# Substitutions in an antibody Fv against a YgiT-type zinc finger protein

Target, a YgiT-type zinc finger protein from Cyanophyceae: MLPIDKCVVCNGNLLETNVTEIIKGGGNTATLKVKALVCQNCGERFYHADTIRRFETIKLKLEKQETQDLIPVGQSFEVA

Starting Fv: VH: EVQLQQSGPVLVKPGASVKISCKASGYTFIIFSIHWVRQSNGKSLEWIGRIQPVIGRTSYKHNFKDKASLTVDKSSSTAYMELHSLTSEDSAVYYCARIARSYWGQGTTLTVSS VL: QAVVTQESALTTSPGETVTLTCRSSTGAVITSHGANWVQEKPDHLFTGLIAGTSNRRPGVPARFSGSLIGDKAALTITGAQTEDEAIYFCALFISKLLVFGGGTKLTVL

Backbone model:
């Protein structure tokens, strides 16, 4: 649990909540739910260092095509 | 000190795309969003959108969602804005800004001319 | 959609105190709107002054201060100087969008 602090960008109130984030790499897209502090006014999101490290790990896996332990959720298409 | 250094002026024909860069220095790049703003004809400022570098999360003003694409390269501490399907109405000076403590790039003049 | 309104022009004299204001169509401006003040000088030279309503950017002269006055954000120049002649824009975060005012042309005579 984080103390309630003001947003360093706009002085707005921060709310700790779970957000769904999208990591792209290697032509793949992964989604994950993480805790973030979300500014209720400007929408800036702040993450713990552990969460940032988790984002980087997932991105490296996607770049290396190491997706076998991820759950497929659908397909995306580019229109020519 | 905190600096945002933008790429130089661009002259292109209608229908083209351009990519404007914004190199940040003097702070930890991933902590703060980079905002993009334009000023047409020396008049009012329009907010285009922002990008959070940590994961490349973007938000756009509605009328720019199909006009602008924001990206970052964390290894070079550089934000990019690509502008698509340019018309003469897109001619303006484009700024990147870190709104936290109000740091602004020097501006990039875009001229779209037949 | 929110509109941010500034005085179109103000005139002051060297040594005088002048206050520029920034109003929102959605209601009173409060600290969480994070008022941001930017100075524009000729050839599109932008210098950020204030962020987060009152936080002066390092290196900006102390004569520039930001505050809330009544229902508005305010930029006060205490002891205006001739080089302060410029256009001043404010911006507010409203509903997660950054909304700019039309700018105030400050003349120092």
């Amino acid at each position: 649990m984080l103390p309630i602090d003001k947003c360093v960008v706009c002085n707005g109130n921060l709310l700790e909540t779970n957000v769904t984030e999208i990591i792209k790499g290697g032509g793949n897209t992964a989604t994950l739910k993480v805790k973030a502090l979300v500014c209720q006014n400007c929408g800036e999101r702040f993450y713990h260092a552990d969460t940032i490290r988790r984002f980087e790990t997932i991105k490296l896996k996607l770049e290396k095509q190491e997706t076998q332990d991820l759950i497929p959720v659908g397909q995306s298409f580019e229109v020519a | 000190e905190v600096q945002l250094q933008q790429s130089g002026p661009v002259l292109v024909k209608p229908g083209a795309s351009v990519k404007i860069s914004c190199k940040a220095s003097g702070y930890t790049f991933i902590i703060f969003s980079i905002h993009w703003v334009r000023q047409s004809n020396g008049k009012s400022l329009e907010w285009i959108g922002r990008i959070q570098p940590v994961i490349g999360r973007t938000s756009y003003k509605h009328n720019f969602k199909d006009k602008a694409s924001l990206t970052v390269d964390k290894s070079s501490s550089t934000a990019y804005m690509e502008l698509h399907s340019l018309t003469s109405e897109d001619s303006a000076v484009y700024y990147c800004a870190r709104i936290a403590r109000s740091y602004w790039g020097q501006g990039t003049t875009l001229t779209v001319s037949s | 959609q929110a509109v941010v309104t500034q005085e179109s022009a103000l005139t002051t004299s060297p040594g005088e105190t002048v206050t520029l204001t920034c109003r929102s169509s959605t209601g009173a401006v409060i600290t969480s709107h994070g008022a941001n003040w930017v100075q524009e000088k000729p050839d599109h030279l932008f210098t950020g002054l204030i962020a987060g309503t009152s936080n002066r950017r390092p290196g900006v002269p102390a004569r520039f201060s930001g505050s809330l006055i009544g229902d508005k954000a305010a930029l006060t120049i205490t002891g205006a100087q001739t080089e302060d002649e410029a256009i001043y824009f404010c911006a507010l975060f409203i509903s997660k969008l950054l909304v700019f005012g039309g700018g105030t042309k400050l003349t120092v005579l």

The light chain meets the target's cysteine-bearing loops, Val8 to Gly12 and Gln40 to Cys42. The heavy chain reaches these loops too, and covers the Gly43 to Phe46 strand, Tyr47, the Glu21 strand and the helical residues Ile52 and Phe55. All structures and outcomes here are computed, and real binding may differ.

Binder residues carry H: (heavy) or L: (light) and are numbered sequentially along each chain; target residues have no prefix. Each variant is made from and compared with the template, the best design so far.

Variant 1. The prediction for L:T31G with L:F93I is a setback. In the template, L:Thr31 rests against Asn11, and the L:Phe93 ring covers Val9, Cys10 and Cys42, bridging both loops. Smaller side chains plausibly weaken this packing, but the variant cannot be placed reliably on the target.

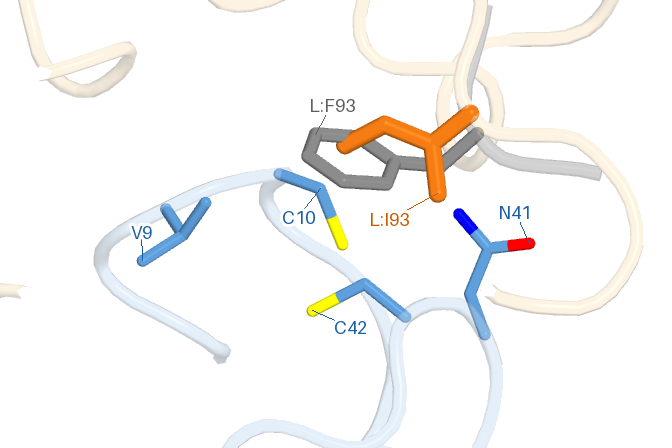
L:F93I beside Val9, Cys10, Asn41 and Cys42, with the old side chain gray, the new one orange and target residues blue. These views use one predicted model apiece and draw its polar contacts as dashes; a bond that most other predictions lack is treated as absent in the text.

Variant 2. When H:I55A and L:S32P are introduced, the modelled complex is weaker. H:Ile55 in CDR-H2 spans Glu21, Ile23 and Phe55, whereas alanine reaches only Glu21. L:Pro32 keeps the backbone hydrogen bond to Asn41 and adds packing against Gly12 and Asn41, so the lost hydrophobic contact is the likelier cost.

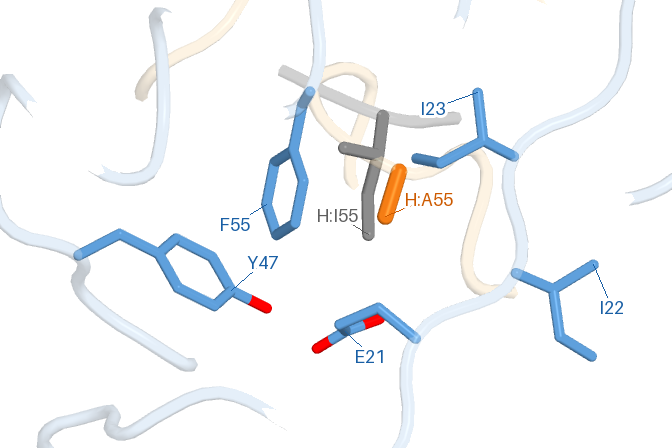
H:I55A near Glu21, Ile23 and Phe55.

Variant 3. For H:R57S with L:G52D, the computed verdict is strongly unfavorable. H:Arg57 lies against Arg45 despite their like charges, and L:Gly52 grazes Val9 and Asn11. Serine may be too short, and aspartate may push a charge against Val9, though no dependable structure is available to show either.

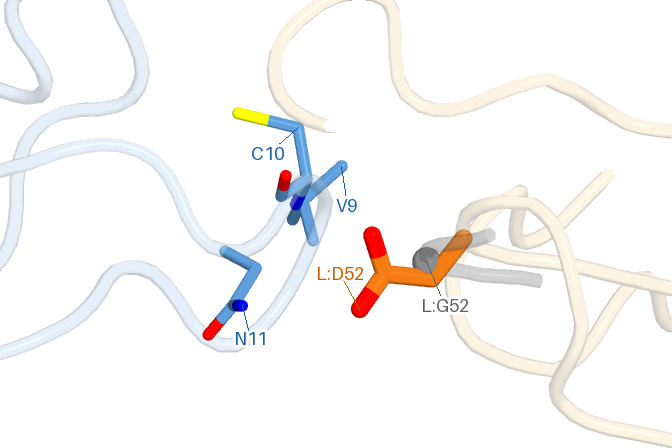
L:G52D with Val9, Cys10 and Asn11.

Variant 4. Combining H:I55T and H:R57K greatly reduces predicted binding. The binding mode becomes uncertain. Threonine brings a hydroxyl where isoleucine meets Ile23 and Phe55, while lysine keeps the charge beside Arg45 but lacks arginine's flat, stackable guanidinium group. Either could be responsible.

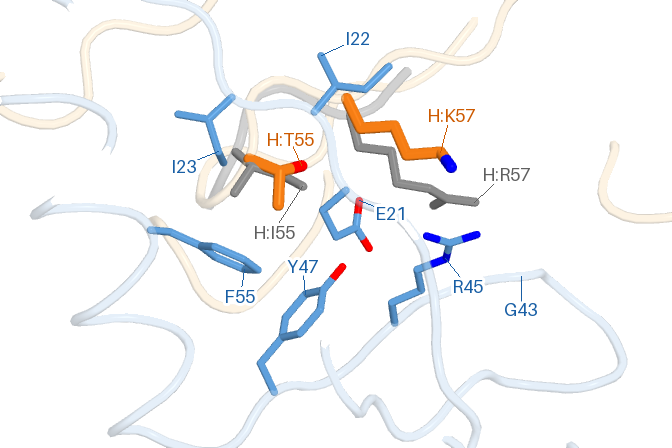
H:I55T and H:R57K near Glu21, Ile23, Arg45 and Phe55.

Variant 5. The prediction for H:A100Y with L:T31D is an improvement. H:Ala100 in CDR-H3 touches only Val9, while the tyrosine ring covers Val8 too. L:Asp31 keeps the packing against Asn11 and adds a hydrogen bond to it. Either gain may outweigh H:Ile55 losing touch with Ile23. Both substitutions enter the template.

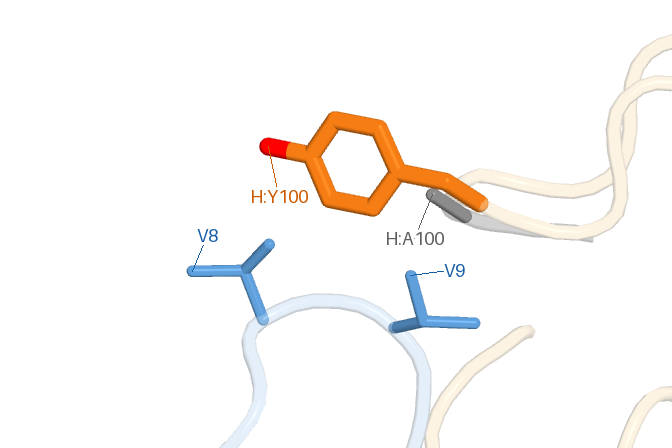
H:A100Y beside Val8 and Val9.

Variant 6. With H:Q52W and L:D31Q, the complex is expected to be weaker. Tryptophan still lies against Arg45 but loses glutamine's hydrogen bond to that residue's backbone. L:Gln31 likewise touches Asn11 without bonding to it. New contacts elsewhere, including a salt bridge from H:Arg57 to Glu21, apparently do not compensate.

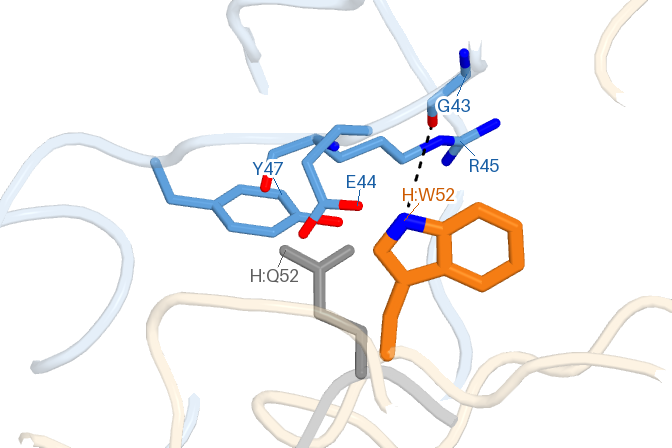
H:Q52W with Glu44, Arg45 and Tyr47.

Variant 7. Looking at H:Y100M with L:S32H, the computed verdict is about neutral. Methionine covers Val8 and Val9 as tyrosine does, suggesting that nonpolar reach matters more here than a ring. L:His32 retains the backbone bond to Asn41 and adds packing against Gly12 and Asn41. Neither is carried forward.

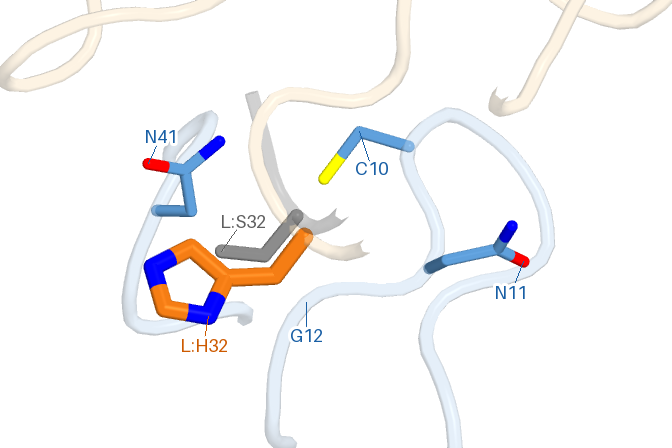
L:S32H near Asn11, Gly12 and Asn41.

Variant 8. Pairing H:S33R with L:S32K sharply reduces predicted binding. H:Ser33 holds Glu44 through both backbone and hydroxyl, and the L:Ser32 backbone bonds to Asn41. Arginine would complement Glu44 in charge but may not fit so close to it. No reliable arrangement emerges to confirm this.

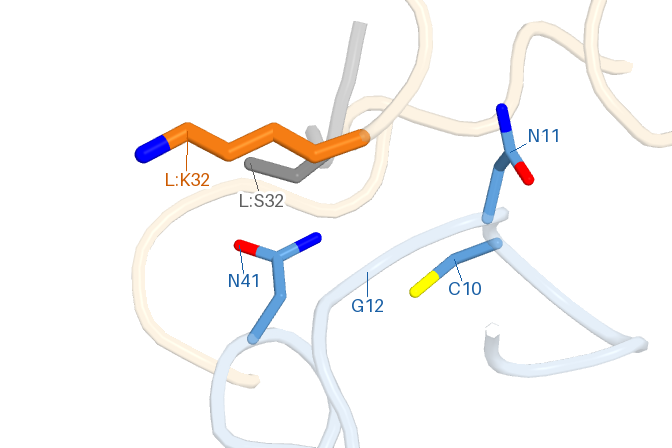
L:S32K near Asn11, Gly12 and Asn41.

Variant 9. H:R57Q with L:S32W is a large predicted setback. Glutamine stays against Arg45 and removes the like-charge pairing, but loses the hydrogen bond that H:Arg57 makes to the Gly43 backbone in this template. L:Trp32 adds packing against Gly12 and Asn41, while L:Phe93 loses its backbone bond to Asn41. The lost bonds seem to matter more than the added bulk.

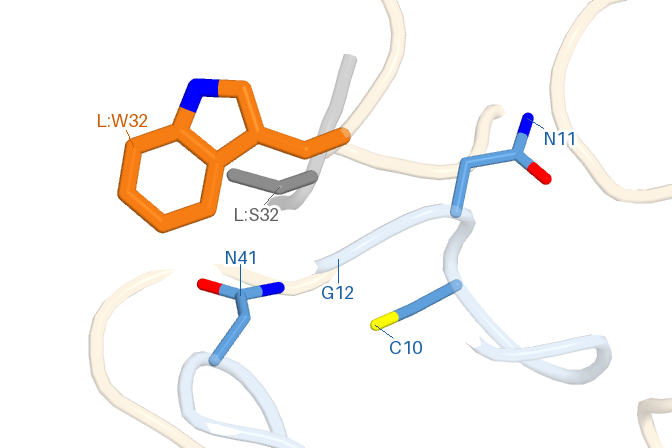
L:S32W with Cys10, Gly12 and Asn41.

Variant 10. When H:F32L and L:G52T are introduced, the modelled complex is tighter. H:Leu32 trades phenylalanine's contacts with Val8 and Val9 for one with Phe46. L:Thr52 leans on Cys10, replacing glycine's backbone bond to Asn11, and L:Asp31 lets go of Asn11 too. The new packing may be worth more than those polar contacts. Both substitutions join the template.

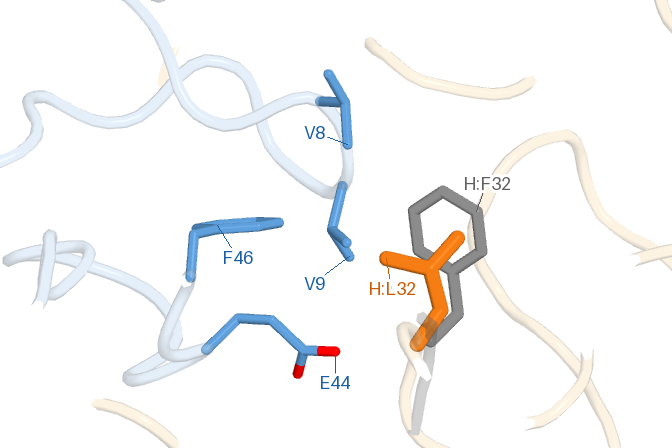
H:F32L near Val8, Val9 and Phe46.

Variant 11. For H:S33H with H:Q52N, the computed verdict is strongly unfavorable. Histidine preserves both hydrogen bonds to Glu44 and presses against it, but the salt bridge from H:Arg50 to Glu44 disappears, perhaps through crowding. Asparagine, one methylene shorter than glutamine, no longer bonds to the Arg45 backbone. H:Arg57 also releases Gly43.

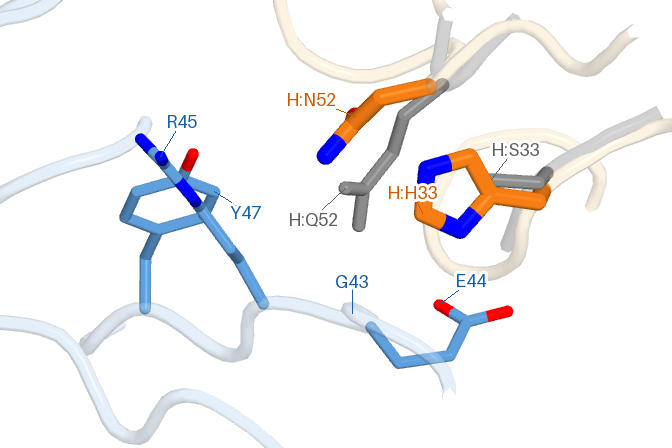
H:S33H and H:Q52N with Gly43, Glu44, Arg45 and Tyr47.

Variant 12. Relative to the template, H:Q52E with L:F93L greatly reduces expected binding. Glutamate loses glutamine's contact with Glu44 and its bond to the Arg45 backbone, plausibly because it lacks the amide donor and is repelled by Glu44. L:Leu93 still meets Cys10, Cys42 and Asn41 but falls short of Val9.

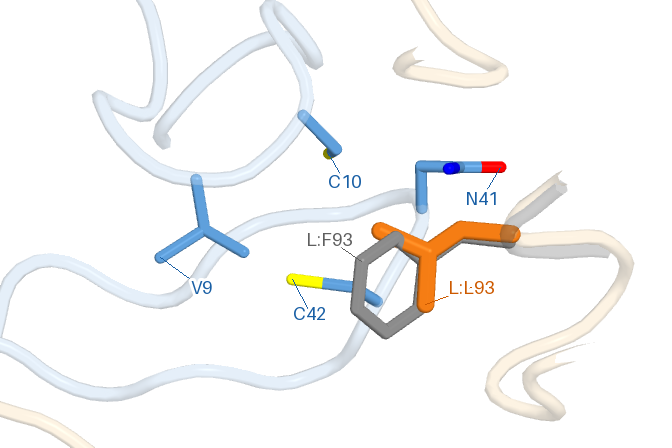
L:F93L beside Val9, Cys10, Asn41 and Cys42.

Variant 13. The prediction for H:S33L with L:S95V is a major setback. Leucine has no hydroxyl to offer Glu44 and needs more room than serine. L:Ser95 only brushes Asn41, so the heavy-chain change is the likelier cause, although the variant's position on the target is unresolved.

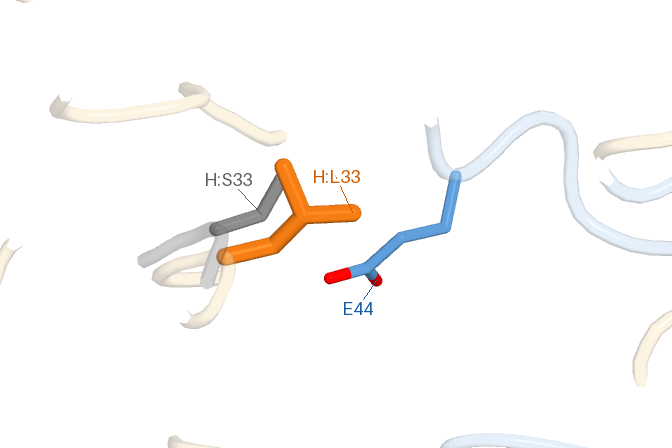
H:S33L beside Glu44.

Variant 14. With H:I55R and L:G34K, the modelled complex is much weaker. Arginine puts a charge where H:Ile55 lies against Glu21 and Phe55. L:Gly34 bonds backbone to backbone with Cys10, a close approach that may leave no space for lysine. The new contacts are too uncertain to describe.

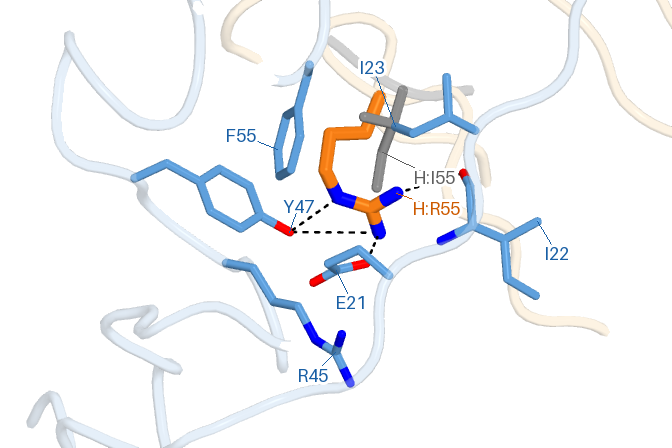
H:I55R near Glu21, Arg45 and Phe55.

Variant 15. Looking at H:Q52I with L:K96R, the computed verdict is unfavorable. L:Arg96 reproduces lysine's contacts with Asn41, Cys42 and Gly43. H:Ile52 touches Arg45 but cannot bond to its backbone, and H:Arg57 shifts from Gly43 to Thr20 and Glu21. A looser hold on the Gly43 to Arg45 backbone probably explains the result.

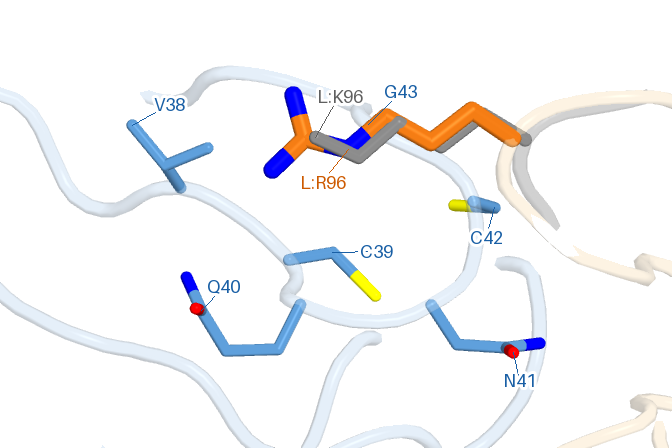
L:K96R with Asn41, Cys42 and Gly43.

Variant 16. Combining H:R50Q and H:I55M reduces predicted binding. H:Arg50 forms a salt bridge with Glu44 and bonds to the Cys42 backbone, whereas the shorter, neutral glutamine finds no lasting partner. Methionine keeps Glu21 and Phe55 and adds Tyr47, which points to the missing arginine as the main cost.

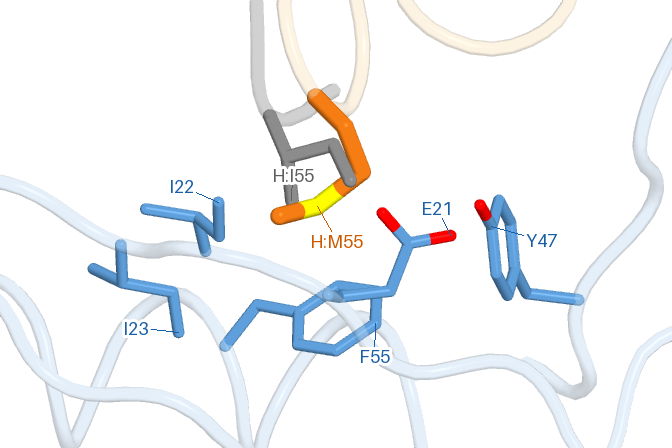
H:I55M near Glu21, Tyr47 and Phe55.

Variant 17. H:R57Q with L:S32T is a large predicted setback. Glutamine again gives up the Gly43 bond, and here H:Arg50 also loses Cys42 and Glu44. L:Thr32 keeps the Asn41 bond and gains packing against Asn11 and Gly12, apparently too little to offset the disrupted CDR-H2 network.

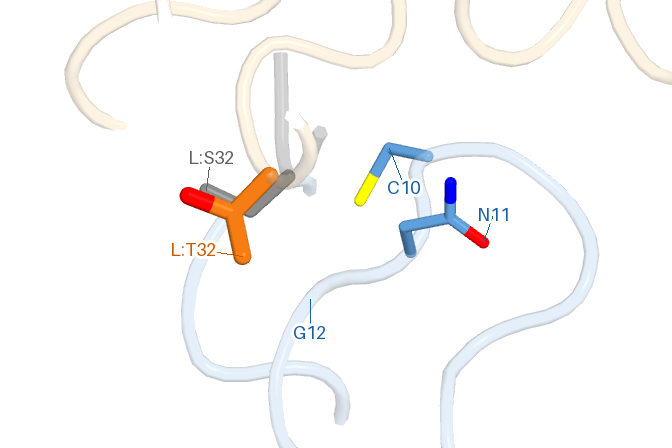
L:S32T beside Cys10, Asn11 and Gly12.

Variant 18. When H:R57D and H:I99L are introduced, the complex is expected to be far weaker. Aspartate might seem a natural partner for Arg45, yet it keeps none of arginine's contacts. H:Leu99 only skims Val9, where isoleucine sits against it. H:Ser33 loses its backbone bond to Glu44 and H:Gln52 its bond to Arg45, suggesting wider loosening along the strand.

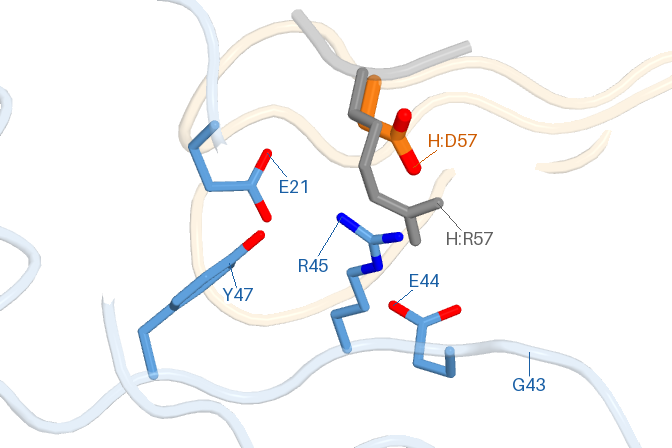
H:R57D with Gly43, Glu44 and Arg45.

The best design carries H:F32L, H:A100Y, L:T31D and L:G52T. It is predicted to bind far better than the start, with a confidently modelled interface.

Final Fv: VH: EVQLQQSGPVLVKPGASVKISCKASGYTFIILSIHWVRQSNGKSLEWIGRIQPVIGRTSYKHNFKDKASLTVDKSSSTAYMELHSLTSEDSAVYYCARIYRSYWGQGTTLTVSS VL: QAVVTQESALTTSPGETVTLTCRSSTGAVIDSHGANWVQEKPDHLFTGLIATTSNRRPGVPARFSGSLIGDKAALTITGAQTEDEAIYFCALFISKLLVFGGGTKLTVL

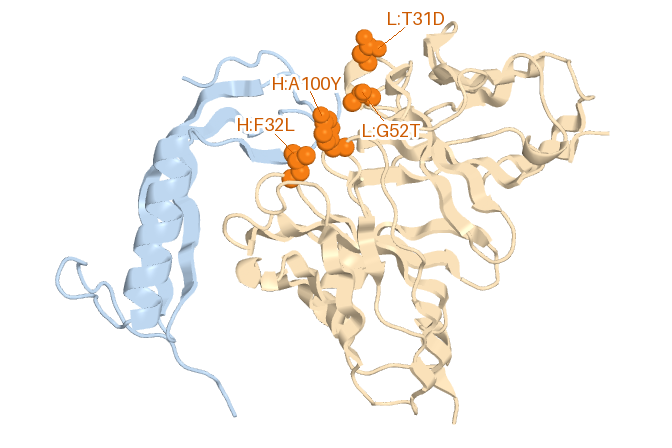
The whole final complex, with the target pale blue, the binder pale orange and side chains that differ from the start as orange spheres.

The predictions favor a precise polar fit along Cys42 to Arg45, though paired substitutions make each position's role an inference. This fit uses a small hydroxyl at H:Ser33 and a positive charge at H:Arg50 for Glu44, an amide at H:Gln52 long enough to reach the Arg45 backbone, and H:Arg57 for the Gly43 backbone.

Around this core, they favor nonpolar packing: H:Leu32 on Phe46, H:Val54 on Tyr47 and Ile52, H:Ile55 on Phe55, H:Ile99 on Val9, and H:Tyr100, or possibly methionine, on Val8. At the cysteine loops, they favor the L:Phe93 ring, compact L:Thr52, and backbone bonds from L:Ser32, L:Gly34 and L:Lys96. Contact with Asn11 appears dispensable.

The predictions argue against enlarging H:Ser33, shrinking H:Ile55 or L:Phe93, and trading hydrogen bonds to the strand for extra bulk. They also argue against replacing H:Arg57 merely because it sits near Arg45, since every variant that replaces it fares far worse.